# Designing a minibinder against NAD(P)H-dependent oxidoreductase subunit E

A phenylalanine on a helix, with a tyrosine next to it, marks the binding site on this target, NAD(P)H-dependent oxidoreductase subunit E from a Syntrophobacteraceae bacterium. The structures and binding effects described here all came from a prediction model, with no laboratory measurement behind them.

Target sequence: MSVEDIARRWLGQLGMVTGALHELQEQFGYIDEGALNQLAAALQTPVSQFYGVATFYAAFRLKPRGQHHLEVCHGTACHIRGAATLTQRLERELRVTCGETTADRVYSLEPIRCLGCCGLAPVVRLDGVIHGRQTHHRIGRLLRSLHGEEHHDGKAEH

Starting binder, 91 residues: SPRDFFKGMSKEELKRMFSFPFKERMEYLIRMKRKGDPKFREQLEGFLRELEELERRAQSGSSKIAEALKEALQSEEFRKSLKEFLKKVNQ

Modelled complex:
């Protein structure tokens, strides 16, 4: 689906900016700057209106996700139980700054506000799967499972 | 981040920028309801929770950004729009 197809679908519709942003993100996985500039031009709408909505709501990502996407809960319960320290551990191990994606696009790390899982604090979500009661030991196991997955790919048999 | 985008804006510019995303989200939700989109209830509940969170942050903050958000949320224009929105989505 092209940017032009998205624009044709949304031109003149209620919630045009929001709806077009959702479809753009669905197509590209994030709000790509080049694609957004094309979309705004096709909709004859200042790109600043798109950025205003995209930066205002947490649903929109302005940076690409990595192959493995990690989210650390920074809600009050998780904060009390050391979410900041876990985030620092993940930043060090993955060599990524929270809110960013690694240059090779293998990992991305984001803070999140509320998962509704206060009894499971501290919580990390990996590729949509919630991992509660995380500790530095459990984080180490989680990260090793990601490396083992790639290592077990059997590339030497080709 | 959202804070970086808003850095350097005047209070009046911030107020206008906050008003537009609210209007856009309400229009989008009305369209979802009209289309019978199965995600409508989930998205509506998400929007309402986000408004409550933003209201709470605006009340507890003292920054230029927090004051502008508070003014946008308390404006007569927004309150009227929110009332009309609630009527349309509860039909």
């Amino acid at each position: 689906m092209s940017v032009e197809d998205i624009a044709r679908r949304w031109l003149g519709q209620l919630g045009m900016v929001t709806g077009a942003l959702h479809e753009l993100q669905e197509q590209f996985g994030y709000i790509d700057e080049g694609a957004l500039n094309q979309l705004a031009a096709a909709l004859q709408t200042p790109v600043s209106q798109f950025y205003g909505v995209a930066t205002f709501y947490a649903a929109f990502r302005l940076k690409p996700r990595g192959q493995h996407h990690l989210e650390v809960c920074h809600g009050t319960a998780c904060h009390i139980r050391g979410a900041a320290t876990l985030t620092q551990r993940l930043e060090r191990e993955l060599r990524v700054t929270c809110g960013e994606t690694t240059a090779d696009r293998v990992y991305s790390l984001e803070p999140i506000r509320c998962l509704g899982c206060c009894g499971l604090a501290p919580v990390v979500r990996l590729d949509g799967v919630i991992h509660g009661r995380q500790t530095h030991h459990r984080i180490g196991r989680l990260l090793r499972s990601l490396h083992g997955e790639e290592h077990h790919d059997g590339k030497a048999e080709h | 981040s959202p804070r970086d985008f808003f850095k350097g804006m005047s209070k009046e510019e911030l107020k206008r920028m906050f008003s537009f995303p609210f209007k856009e989200r309400m229009e989008y939700l009305i369209r979802m309801k009209r289309k019978g989109d199965p995600k409508f209830r989930e998205q509506l509940e998400g929007f309402l929770r986000e408004l409550e969170e933003l209201e709470r942050r605006a009340q507890s903050g003292s920054s230029k950004i927090a004051e502008a958000l508070k003014e946008a949320l308390q404006s007569e224009e927004f309150r009227k729009s929110l009332k009309e929105f609630l009527k349309k989505v509860n039909q």

At the start, binder F18, P21, F22 and L54 surrounded that phenylalanine, target F56. The binder's second helix supplied most of the interface, reaching across to target W10 and L14. Each round made one or two swaps in the current lead, the best design up to that point.

## Round 1: E to F at position 27

Binder E27, in the second helix, lay against target L14 and hydrogen-bonded to the backbone of G15. With F in its place, predicted binding was much weaker, and the model could not place the binder reliably. A bulky ring with no hydrogen-bond acceptor probably suits this stretch of loop backbone poorly.

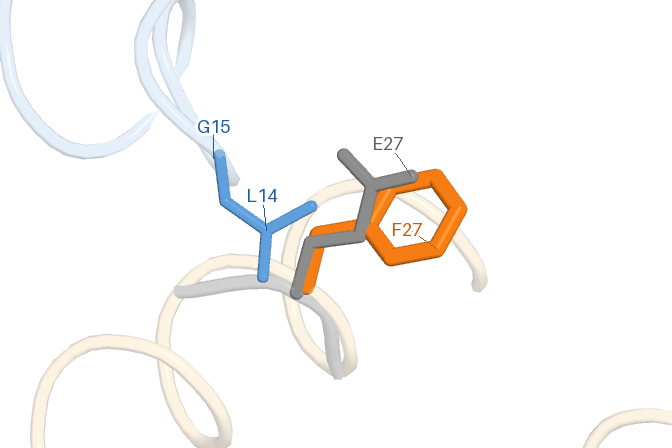
E to F at position 27 beside target L14 and G15, with the old side chain gray, the new one orange and target residues blue. Each close-up shows one of several predicted models, with close polar atoms joined by dashes; the text goes by what most predictions agree on, which may be fewer bonds.

## Round 2: P to N at position 2, E to I at position 50

In the binder's first helix, P2 rested on target T55, while E50 in the third only grazed target Y57 and A58. The variant ranked lower. I50 settled against Y57, but N2 found no lasting partner and binder R31 lost touch with target L14. The added nonpolar contact may not have repaid those losses, though neither swap was tested alone.

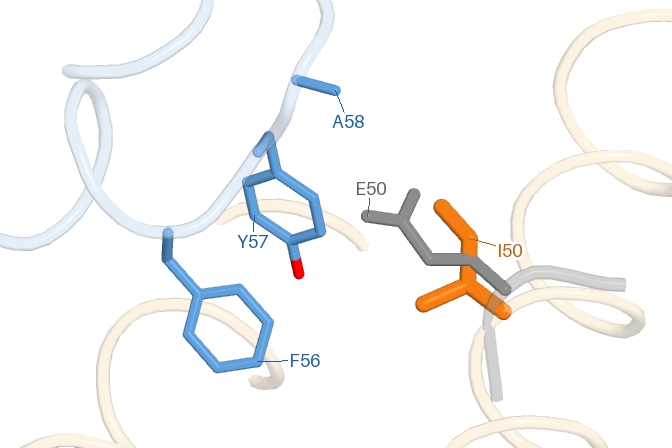
E to I at position 50, with target F56, Y57 and A58.

## Round 3: P to V at position 2, R to S at position 34

Binder P2 again started out on target T55, and R34, in the second helix, just brushed target L14. This pair made a far poorer predicted binder, with no dependable placement on the target. Such light contacts do not explain so large a drop.

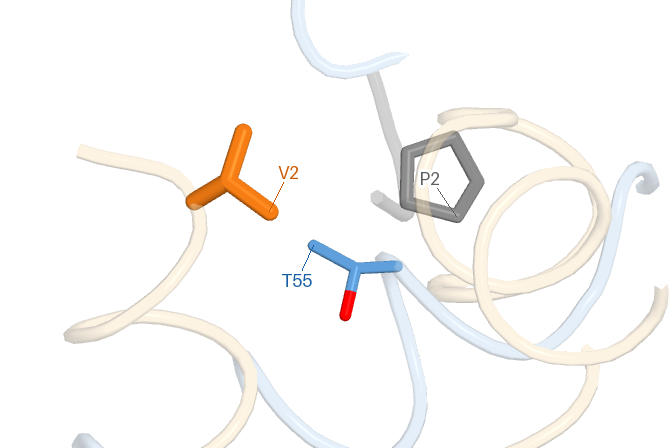
P to V at position 2 near target T55, overlaid on the earlier design's pose.

## Round 4: F to P at position 20, E to Q at position 27

Binder F20 covered target V17, Q49 and V53, and E27 held its hydrogen bond to the G15 backbone. The modelled interaction got much weaker, leaving the arrangement of the complex uncertain. Proline removes the ring and can distort a helix, while glutamine removes the charge at position 27. Either could have been responsible.

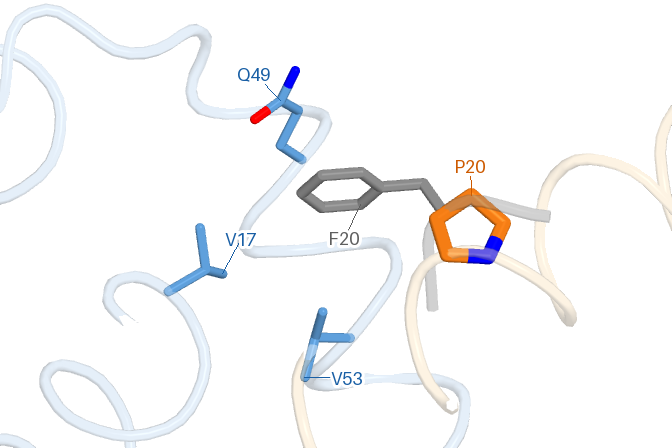
F to P at position 20, with target V17, Q49 and V53.

## Round 5: Y to T at position 28, R to Q at position 57

Binder Y28 lay across target W10, T18, G19 and H22. Binder R57, in the third helix, sat near the like charge of target R113. By the model, the variant was far less likely to bind, and no trustworthy pose emerged. Threonine is probably too short to replace the ring, which may have outweighed any relief of charge repulsion.

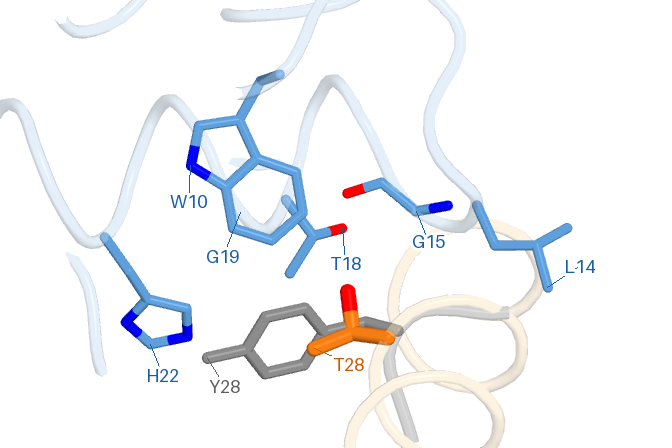
Y to T at position 28, overlaid on the earlier design's pose, with target W10, T18, G19 and H22.

## Round 6: P to W at position 21, R to W at position 31

Binder P21 nestled among target V53, F56 and Y57, with a backbone hydrogen bond to Y57. Binder R31 touched target W10 and L14 and hydrogen-bonded to Q13. Predicted binding was weaker after the two swaps.

W21 kept the backbone bond, V53 and F56, but traded packing on Y57 for G52. W31 touched only W10. Crowding at position 21 and the lost Q13 bond are both plausible causes.

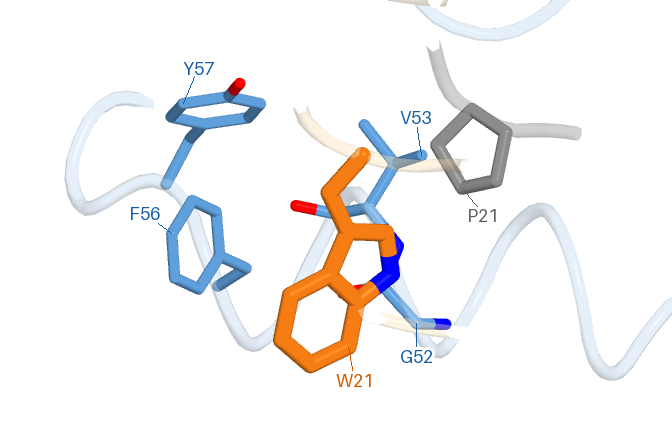
P to W at position 21, with target G52, V53, F56 and Y57.

## Round 7: F to T at position 5

Binder F5, in the first helix, sat over target Y51, G52 and T55. The threonine version ranked lower. T5 made no consistent contact, and binder F20 slipped off target V17, although binder R31 gained packing on target Q13. Glycine leaves a hollow in a helix surface, and a ring probably fills the one at G52 better than a short side chain.

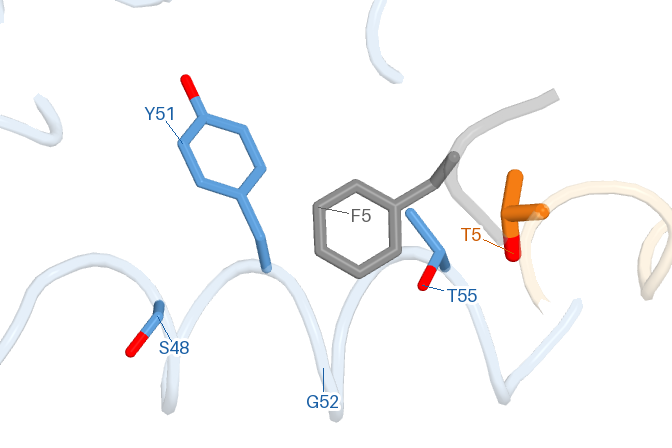
F to T at position 5, with target S48, Y51, G52 and T55.

## Round 8: F to E at position 5

The same binder ring over target Y51, G52 and T55 was next replaced by glutamate. The modelled interaction became much weaker, and the binder had no well-defined position. Besides losing the ring, this swap brought a charge to an uncharged patch, which may be why it cost more than threonine.

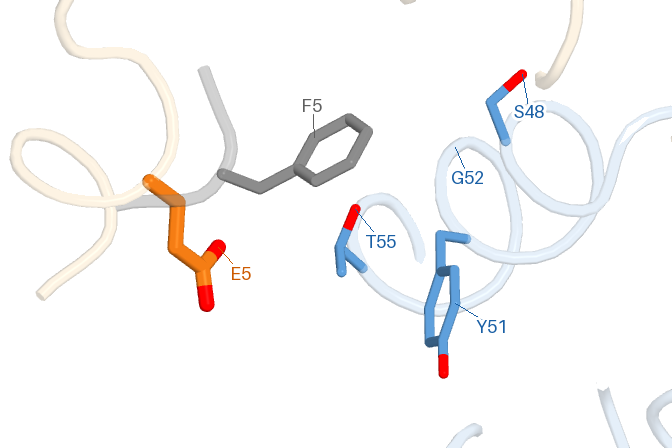
F to E at position 5, with target S48, Y51, G52 and T55.

## Round 9: R to Y at position 25

Binder R25, in the second helix, touched only target Y57. Tyrosine gave a better predicted binder, and this design became the current lead.

Y25 kept Y57, added packing on target T18, H22 and F60, and hydrogen-bonded to H22. Elsewhere, binder F47 met target Y57, binder R31 packed against Q13, and binder E50 hydrogen-bonded to the A58 backbone. A ring tipped with a hydroxyl seems well matched to this aromatic, partly polar pocket.

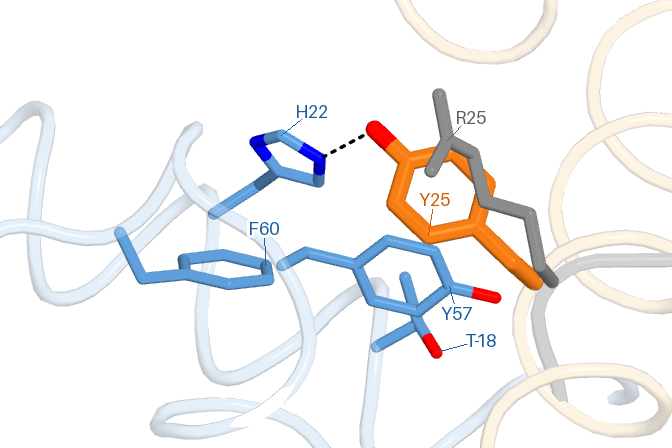
R to Y at position 25, with target T18, H22, Y57 and F60.

## Round 10: Y to F at position 28

The current lead's Y28 still spanned target W10, T18, G19 and H22. Removing its hydroxyl left predicted binding about the same, and the swap was not kept. F28 had the same partners, although binder I30 lost target L14. The ring therefore appears to do the work here, consistent with the threonine variant in round 5.

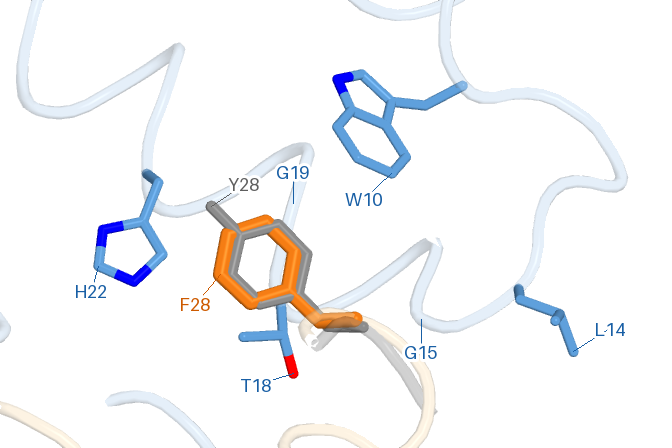
Y to F at position 28, with target W10, T18, G19 and H22.

## Round 11: F to N at position 5, E to W at position 24

Binder F5 now rested on target Y51 and G52. Binder E24 fitted against target G15, V17 and V53, hydrogen-bonding to the backbone of V17 and T18 and to the T18 side chain. The variant ranked far lower and had no convincing pose. It gave up both a ring and a hydrogen-bond network, so the loss cannot be assigned to one swap.

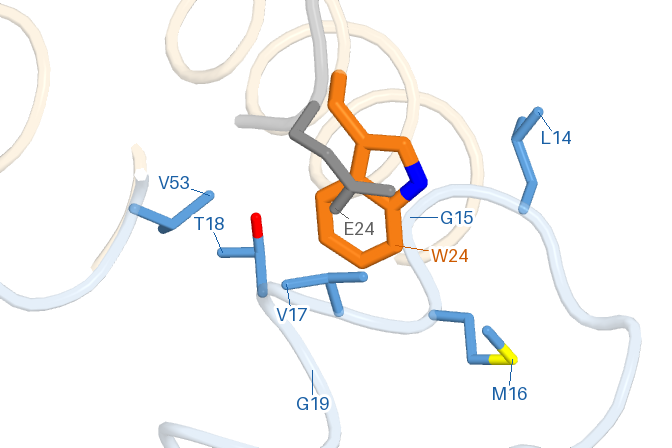
E to W at position 24, overlaid on the earlier design's pose, with target G15, V17, T18 and V53.

## Round 12: E to R at position 24

This round changed only binder E24, with its hydrogen bonds to target V17 and T18. The result was much less likely to bind, by the model, which could not settle on a complex. V17 and T18 lie near the start of a helix, where free backbone NH groups welcome a carboxylate. Arginine, like tryptophan, is bigger and cannot accept those bonds, which probably explains the drop.

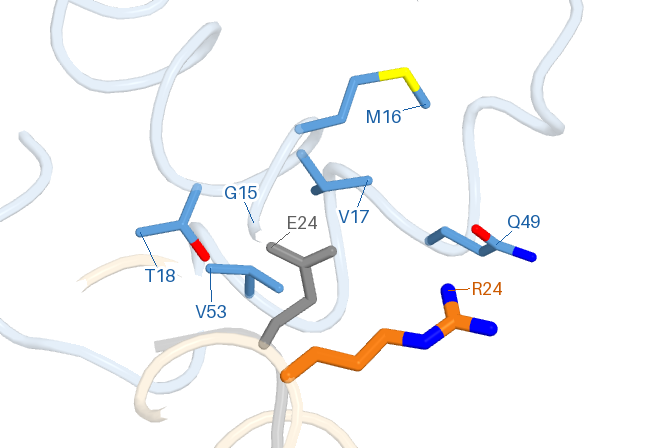
E to R at position 24, overlaid on the earlier design's pose, with target G15, V17, T18 and V53.

## Round 13: F to L at position 20, R to I at position 31

Binder F20 contacted target V17, Q49 and V53, while R31 ran along target W10, Q13 and L14 and hydrogen-bonded to Q13. Together the swaps weakened the modelled interaction.

L20 retained only Q49, I31 retained only W10, and binder I30 left target L14. Binder R3 gained a hydrogen bond to the target T55 backbone and binder F6 packed on T55, apparently without making up the difference. Both replacements may simply reach too little of the surface.

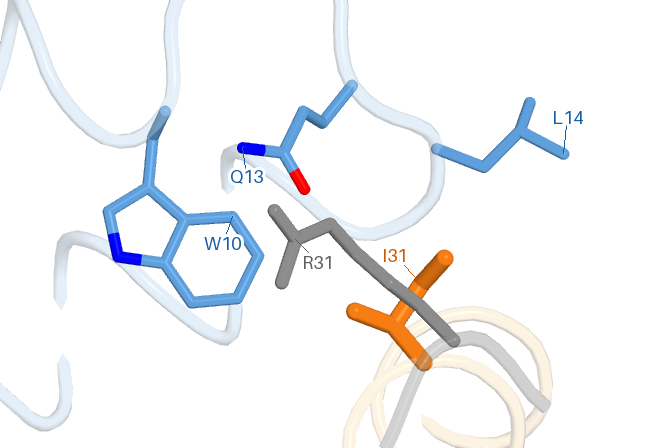
R to I at position 31, with target W10, Q13 and L14.

## Round 14: M to Q at position 17, P to A at position 21

Binder M17, in the second helix, had no regular partner on the target, and P21 sat among target V53, F56 and Y57. Predicted binding was stronger, so both swaps were carried into the current lead.

A21 preserved the proline's contacts, including the backbone hydrogen bond to Y57, and Q17 only skimmed target G52. Binder F6 came to rest on target T55 and F56. Alanine may ease the helix while staying small enough for the site, but its contribution was not separated from that of Q17.

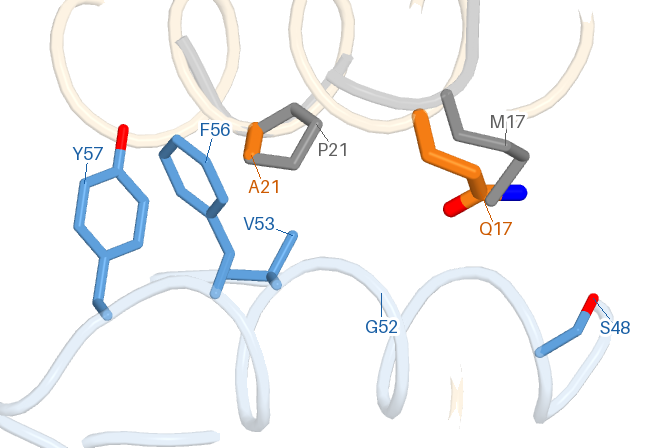
P to A at position 21 and M to Q at position 17, with target G52, V53, F56 and Y57.

## Round 15: P to M at position 2, F to I at position 22

By now binder P2 leaned on target L62, and F22 lay on target F56 with a backbone hydrogen bond to Y57. The variant ranked about level with the current lead and was not adopted.

M2 reached target I31 and Y51 as well as L62, and I22 kept the phenylalanine's contacts. However, binder F5 lost target T55 and binder A21 stopped packing on Y57, so gains and losses may have cancelled.

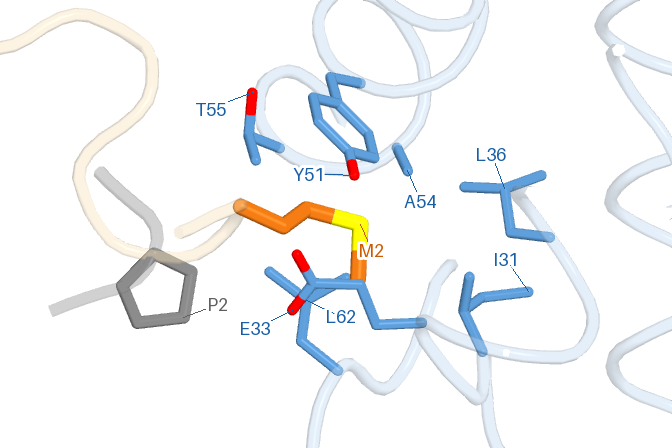
P to M at position 2, with target I31, Y51 and L62.

## The resulting design

The best design came from round 14 and carried three swaps: M to Q at position 17, P to A at position 21, and R to Y at position 25. It ranked far higher than the start, and its interface was predicted with confidence.

Final binder: SPRDFFKGMSKEELKRQFSFAFKEYMEYLIRMKRKGDPKFREQLEGFLRELEELERRAQSGSSKIAEALKEALQSEEFRKSLKEFLKKVNQ

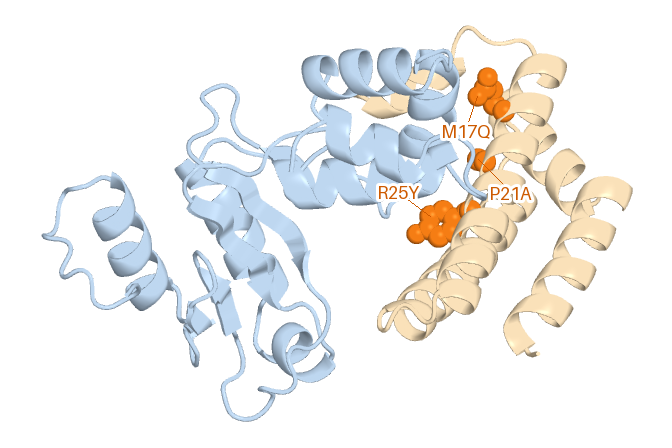
The final complex, with the target pale blue, the binder pale orange and the side chains changed from the start as orange spheres.

## What this target wants from a binder

The predictions favor a glutamate at binder position 24, bonded to target V17 and T18, with aromatic rings nearby. Tyrosine suited position 25, between target H22, Y57 and F60. Either tyrosine or phenylalanine served at position 28, over target G19, and phenylalanine was preferred at position 5, over target G52. Glutamate at position 27 was also worth keeping, although in the final model it only packed against target L14.

Evidence from paired swaps is less certain. It points to a small residue at position 21, phenylalanine at position 20, and arginine at position 31 to reach target Q13. Nonpolar side chains enclosed target F56, and position 22 there appeared to tolerate isoleucine.

The predictions argue against a positive or bulky residue at position 24, a ring at position 27, and polar or charged replacements at position 5. Tryptophan at position 21, proline at position 20 and threonine at position 28 also look best avoided, though each was seen only alongside another swap.